# Designing an antibody against a Mangrovimonas metallophosphoesterase

The target is a metallophosphoesterase from Mangrovimonas futianensis, possibly a single domain of it.

Target sequence: MIEVWFTSDLHLGHKNILVYEKEARPFETVEEMNETLISNWNNTVRTSDIVFCLGDFAFGRSNVDLAARLNGRKRLVMGNHDVYNNNVYLQYFEKLFGAHFWKRCILT

Starting antibody Fv, with its heavy chain (HC) and light chain (LC) each numbered sequentially: VH: QVQLVESGGGVVQPGRSLRLSCAASGFTFSDHQMHWVRQTTGKGLEWVAIILYGRGNKYYADSVKGRLTISRDNSKNTLYLQMNSLRVEDTALYYCARELETEDGMLIAFDIWGQGTMVTVSS VL: DIQMTQSPSTLSASVGDRVTITCRASQSVLFLLAWYQQKPGKAPNLLIYKADDLQSGVPSRFSGSGSGTEFTLTISSLQPDDFATYYCQQDFGDYTFGQGTRVEIK

A model of the two together, with the target as the first chain:
């Protein structure tokens, strides 16, 4: 059975998130945070599963490429900090959705 | 004019192989996600496979995983389906299809289809 | 695996009739649902995407509605060109199609 997962606000590579959210992200370095998030994802998500990432996936262009290490068939609902050209994400994400996705999902 | 034309279908015995091709024209092929979809009178339309932009990540329906392989040659504007270990249930009309990119950049549905190439697997 | 079930499988109608076709998903597909029209010997043509957005060039007599698990394609006044088979398709998971609804001349 294929599972469908929802996640949000991963903030891969976001150094400042470690200051603002110390209790939720108790890591010493951004690299430690990234590796823990990747490990947790891969322990939960199987390669055949579907994941909707509900915005703010990564900070910094090279950190978008960390998506290659994440299991599953990924979709991205683009948040304010998902700022790169679509073709950058579409190497790893099967679908992209803009901000109107949220409005449409609330109404349904 | 935007067009997809499939070729390579035929009649083969179970266990044999075929390679299907889909020639694209009228659009920038490398900028699109591409699919194979097949159709029979018994099962109707069945999605087979997708290949993504760029590095060509690929995903398959469970019914064909391990036997069919999607690929693309962006320099030739051509999509391929390598079909190995064919079974009678693989008999179908095979379409290639382009995924729609909406004005706001969303990828949803299939807006351009070829006319299909027939694959018949029988003894 | 998300199953898509259309009803009816076949319907007979006259030119001018209002036609309604229903598509039911085995689990929620949100609004990620498309409708296609297919005529004999031809490839499917996209009619509607995102449950209710009309594809460019499709006549306004076609409309879609629904979300979650229940979706409807409506043809407000059937025309001779509309006798065809109609398929729904979800894009939430693996691109699964309904079994089709054939609209025939009464």

All structures and outcomes here are computed predictions, and real binding may differ.

## The heavy chain's second loop

What does HC R55S + M106F do? In CDR-H2, R55 hydrogen bonds to target Q91, while M106 in CDR-H3 rests against target F97 and G98.

Result: Computed binding hardly moves, so the starting design remains the reference, the best design so far. S55 touches target Q91 and bonds to the backbone of target L90, and F106 additionally reaches target F101. The swaps may each be neutral or may cancel out.

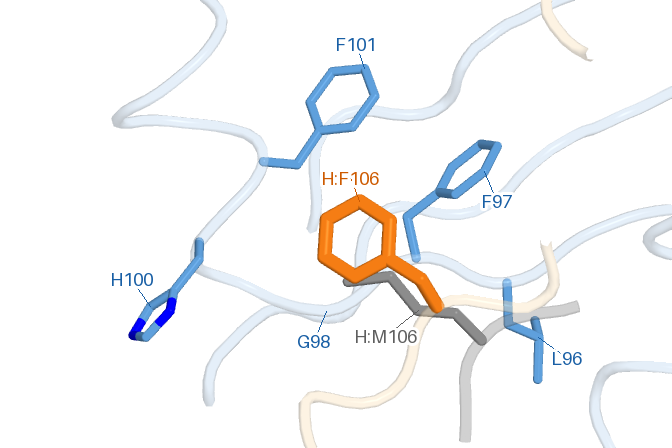
HC M106F near target F97, G98 and F101, with the old side chain gray, the new one orange and target residues blue. In every panel, a dashed line is a polar contact in that particular model; the text follows the consensus of the predictions, so the two can differ.

How does HC Y59T fare? This CDR-H2 tyrosine lies against target R73 and E94.

Result: The modelled interaction gets much weaker, and the swap is dropped. The antibody can no longer be placed reliably, so its new contacts are unknown. Threonine is probably too short to replace a ring that covers those long, charged side chains.

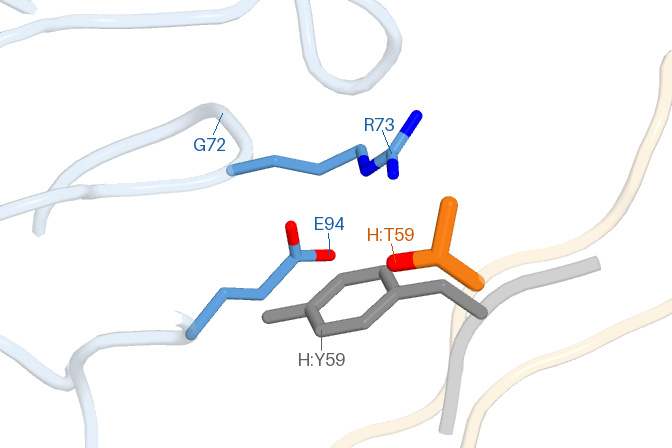
HC Y59T beside target G72, R73 and E94.

What about HC R55F, which puts a nonpolar ring in place of the arginine bonded to target Q91?

Result: Computed binding is about level, and the reference stands. F55 finds no lasting partner, and the bond from HC N57 to the target Q91 backbone disappears. With serine also tolerated here, the arginine looks dispensable.

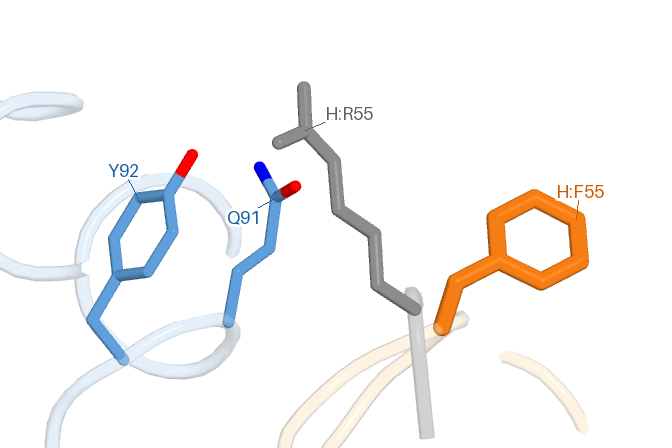
HC R55F near target Q91 and Y92.

## The hydrophobic patches and their edges

What happens with HC L107F + LC F92L? L107 in CDR-H3 touches target L90 and makes a backbone hydrogen bond with target K95. F92 in CDR-L3 covers target V4, F6 and F52 and makes a backbone bond with target R75.

Result: The pair is computed to be unfavorable and is set aside. F107 keeps target L90 but moves its backbone bond to target L96, while L92 loses target F6. A poorer fit at either site could be responsible.

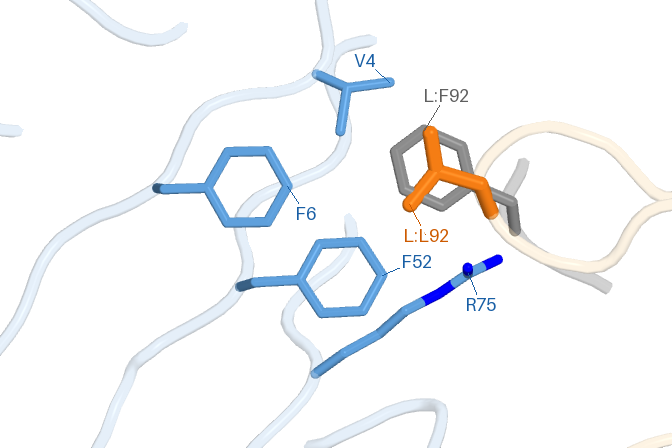
LC F92L among target V4, F6, F52 and R75.

What does an added hydroxyl do in LC F31Y? The CDR-L1 phenylalanine sits against target F101, R104 and C105.

Result: Computed binding goes up, and this variant becomes the reference. Y31 keeps the same neighbors, while LC I2 now meets target I2 and LC F92 reaches target I50. Tyrosine may suit a partly aromatic, partly charged surface, though no new hydrogen bond explains the gain.

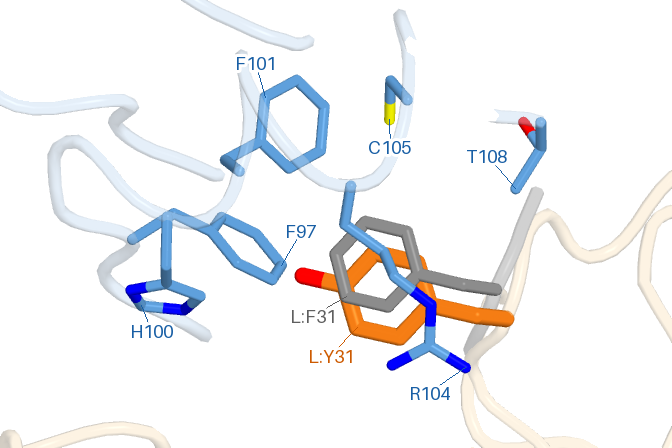
LC F31Y with target F101, R104 and C105.

Does the position of a branch matter in HC L107I? The leucine contacts target L90 and has its backbone bond with target K95.

Result: Computed binding goes down, so leucine stays. I107 retains both interactions, and the contacts do not explain the decline. Branching closer to the backbone may fit this loop less comfortably, and a preference for leucine's shape would also agree with the phenylalanine variant.

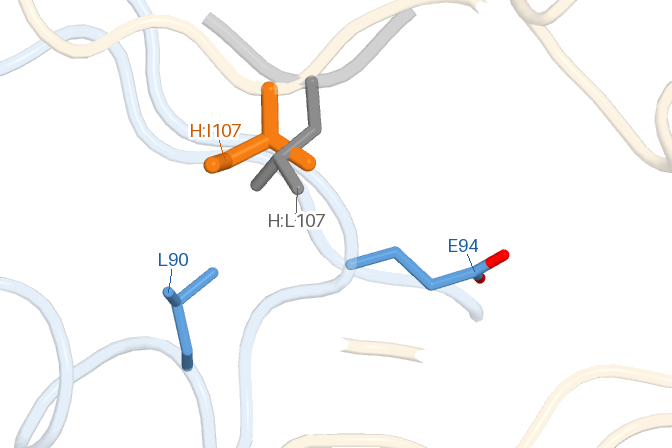
HC L107I near target L90 and E94.

How does CDR-L3 respond to LC G93Y + Y95D? G93 only grazes target I50, R73, R75 and E94, while Y95 hydrogen bonds to target E94.

Result: The modelled interaction gets weaker, and neither swap is kept. Y93 settles against target V4 and I50, but D95 has no stable partner, and HC Y59 loses contact with target E94. Replacing a hydrogen bond donor with a negative charge near that glutamate is a plausible cause, although the bulk of Y93 could also matter.

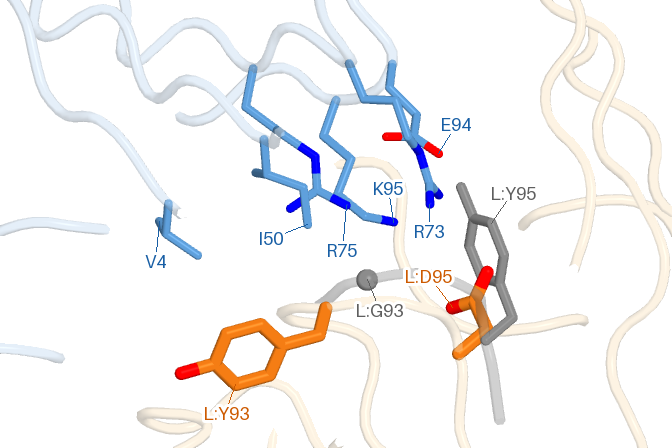
LC G93Y + Y95D with target V4, I50, R73, R75, E94 and K95.

## The target helix around L90 and the loop beyond

What follows from HC Y53L? This CDR-H2 tyrosine hydrogen bonds to target N87 and leans on both N87 and L90.

Result: The swap is computed to be favorable and joins LC F31Y in the reference. L53 fits against target N87, L90 and Q91, and its backbone bonds to that of L90. HC D31 takes over bonding to target N87, and HC Q33 bonds to the target F93 backbone. The smaller side chain seems to let the loop sit closer to the helix.

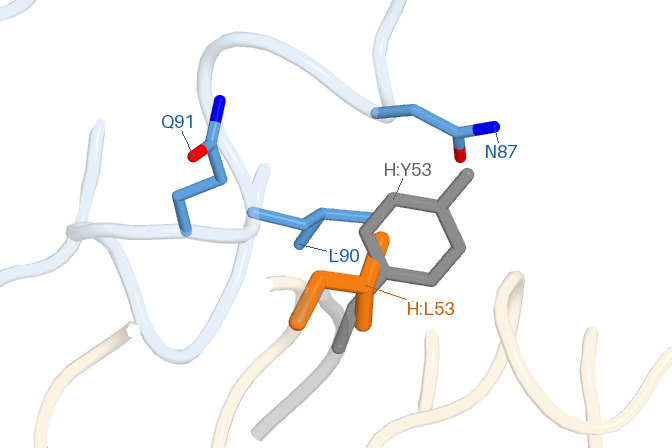
HC Y53L beside target N87, L90 and Q91.

What does a larger ring do in HC Y59W? In the current reference, Y59 lies along target R73 and E94 and bonds to the target G72 backbone.

Result: Computed binding is essentially unchanged, and tyrosine is retained. W59 covers target G72, R73 and E94 without that hydrogen bond. Together with the threonine variant, this suggests that a broad ring matters more than a hydroxyl.

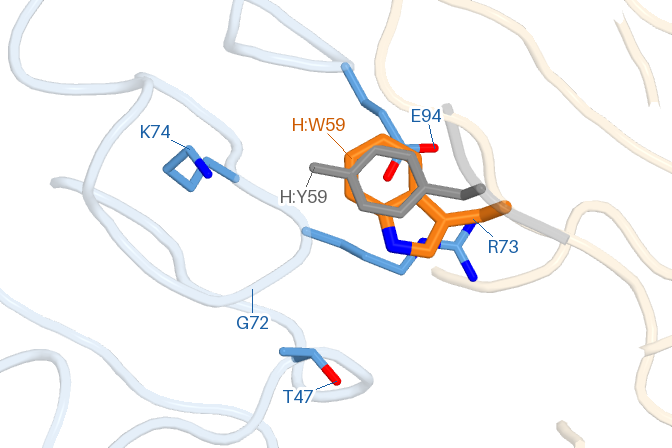
HC Y59W near target G72, R73 and E94.

And HC L52V, which removes one carbon? The CDR-H2 leucine nestles against target Q91, Y92 and E94.

Result: Computed binding goes down sharply, and the reference holds. The predicted complex is too uncertain to show new contacts. Leucine's reach may be needed to fill the space at the end of the helix, or valine's branching may disturb the loop.

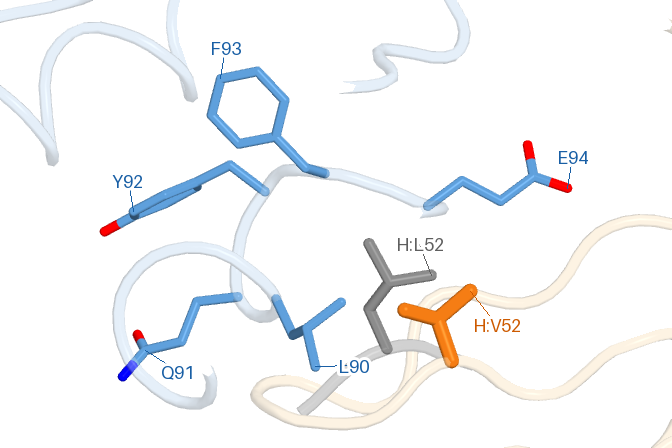
HC L52V with the target stretch from L90 to E94.

## Charged residues and the rim

What do added positive charges do in LC L30R + Y95R? L30 in CDR-L1 touches target F101, and Y95 hydrogen bonds to target E94.

Result: The modelled interaction is about as strong as before, and the pair is not adopted. R30 rests on target C105. R95 forms a salt bridge with target E94 but sits near the positive target residues R73, R75 and K95, so attraction and repulsion may balance.

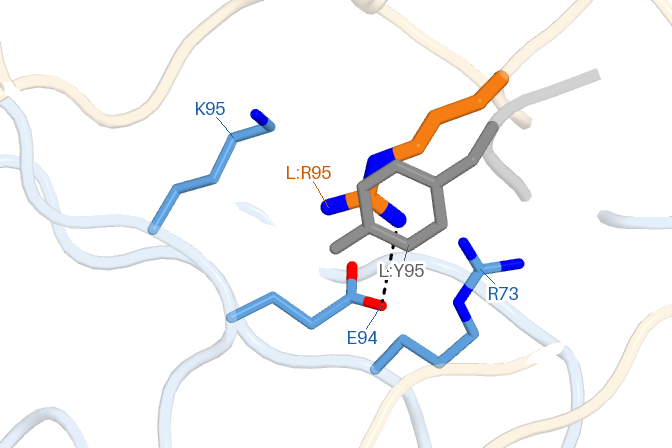
LC Y95R among target R73, E94 and K95.

How does HC D31Y compare? The CDR-H1 aspartate hydrogen bonds to target N87.

Result: The swap is computed to be neutral, so aspartate remains. Y31 merely brushes target N87. The lost bond is probably worth little, as is common where water can take a partner's place.

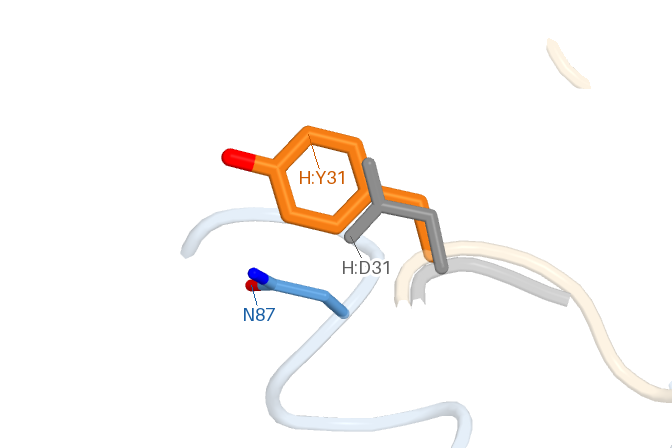
HC D31Y next to target N87.

What comes of HC I50R + E99R? I50 in CDR-H2 makes only light contact with target R73 and E94, as does E99 in CDR-H3 with target K95.

Result: There is little change in computed binding, and the reference stays. R50 gains a salt bridge with target E94, but it also lies near target R73, and R99 lies near target K95. Like charges may again offset the new attraction.

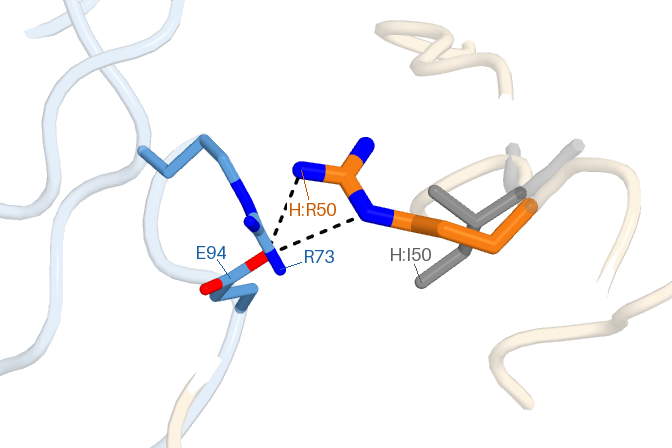
HC I50R with target R73 and E94.

What if the same isoleucine, just within reach of target R73 and E94, becomes small and polar in HC I50T?

Result: This swap is computed to be unfavorable and is discarded. T50 makes no consistent target contact, and HC Y59 loses its bond to the target G72 backbone. Isoleucine may support neighboring side chains, a role that arginine's long stem could also fill.

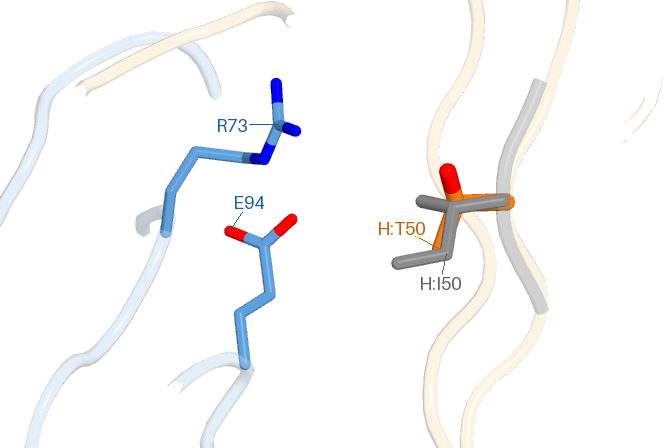
HC I50T near target R73 and E94.

## The third loop of each chain

What is the effect of HC G105M + LC D94S? G105 in CDR-H3 has no regular target partner, and D94 in CDR-L3 only skims target I2 and R73.

Result: The modelled interaction gets stronger, and both swaps enter the reference. M105 reaches target N86, and S94 hydrogen bonds to target R73. The HC D104 backbone also bonds to that of target G98, and LC F92 regains target F6. Extra buried surface and a better placed polar group could both contribute, but neither swap is tested alone.

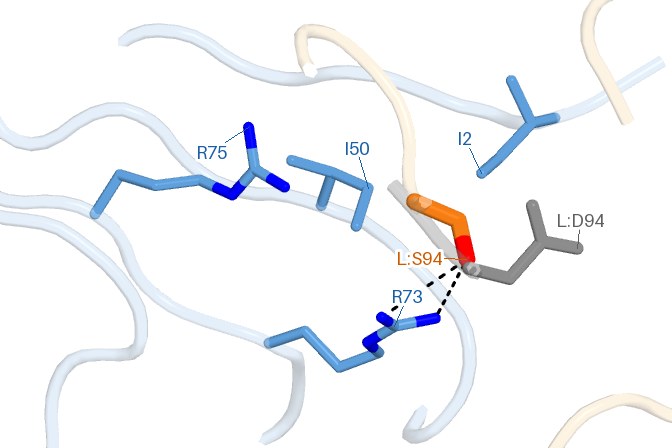
LC D94S with target I2, I50, R73 and R75.

What does a small side chain do in LC G93S? The glycine is now in faint contact with target I2 and I50.

Result: Computed binding holds steady, and glycine is kept. S93 only glances off target I2, V4, I50 and R75. There appears to be room for serine, but little for it to grip.

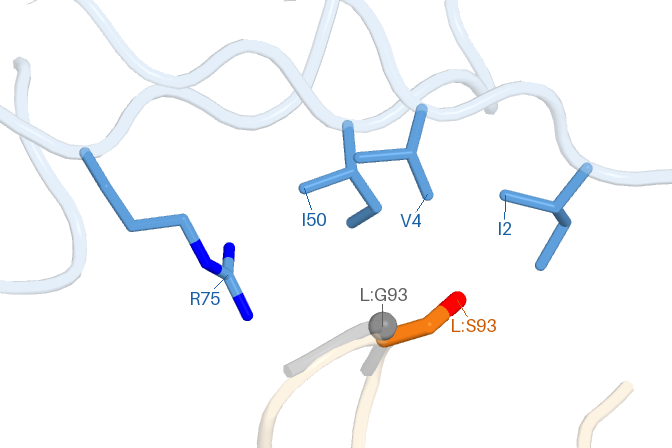
LC G93S near target I2, V4, I50 and R75.

How does HC E103S + D104E affect CDR-H3? E103 has no persistent target contact, while D104 touches target H100 and shares a backbone bond with target G98.

Result: The modelled interaction is much the same, leaving the reference in place. S103 remains unengaged, and E104 loses target H100 but keeps the backbone bond. These side chains probably matter little, since that bond uses only main-chain atoms.

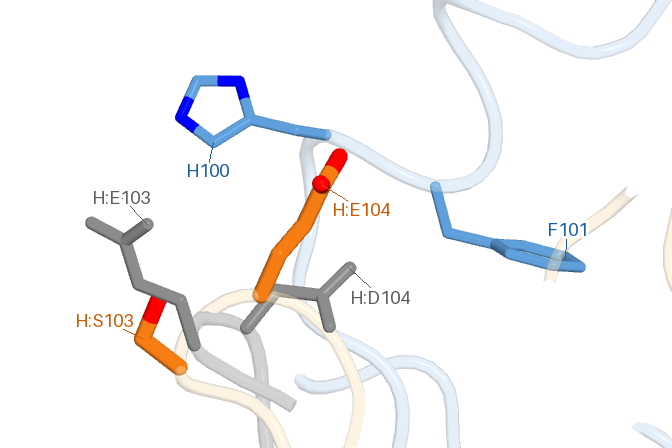
HC E103S + D104E near target H100 and F101.

## The whole interface

The best design carries HC Y53L + G105M and LC F31Y + D94S. Its computed binding is far better than that of the starting design, although confidence in the predicted interface is only moderate.

Final sequence: VH: QVQLVESGGGVVQPGRSLRLSCAASGFTFSDHQMHWVRQTTGKGLEWVAIILLGRGNKYYADSVKGRLTISRDNSKNTLYLQMNSLRVEDTALYYCARELETEDMMLIAFDIWGQGTMVTVSS VL: DIQMTQSPSTLSASVGDRVTITCRASQSVLYLLAWYQQKPGKAPNLLIYKADDLQSGVPSRFSGSGSGTEFTLTISSLQPDDFATYYCQQDFGSYTFGQGTRVEIK

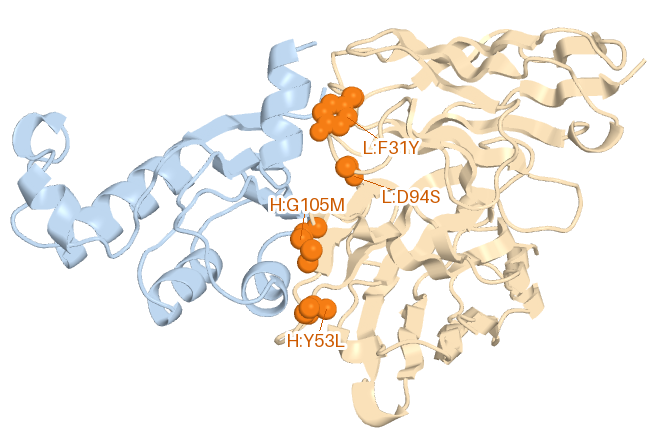
The final complex, with the target pale blue, the binder pale orange and side chains that differ from the start as orange spheres.

Along the target's N86 to E94 stretch, the predictions favor closely fitted nonpolar side chains: leucines at HC 52, 53 and 107, and a large aromatic ring at HC 59 over target R73 and E94. They also favor methionine at HC 105 together with serine at LC 94.

On the light chain, they favor tyrosine at LC 31 against target F101 and R104. Less certainly, because the evidence comes from paired swaps, they support phenylalanine at LC 92 over target V4, F6 and F52, and a hydrogen bond donor at LC 95 for target E94.

Variants with new salt bridges to target E94 bring no predicted gain, probably because positive residues surround it. The predictions argue against shrinking HC 50, 52 or 59, reshaping the leucine at HC 107, and combining a bulky LC 93 with an acidic LC 95.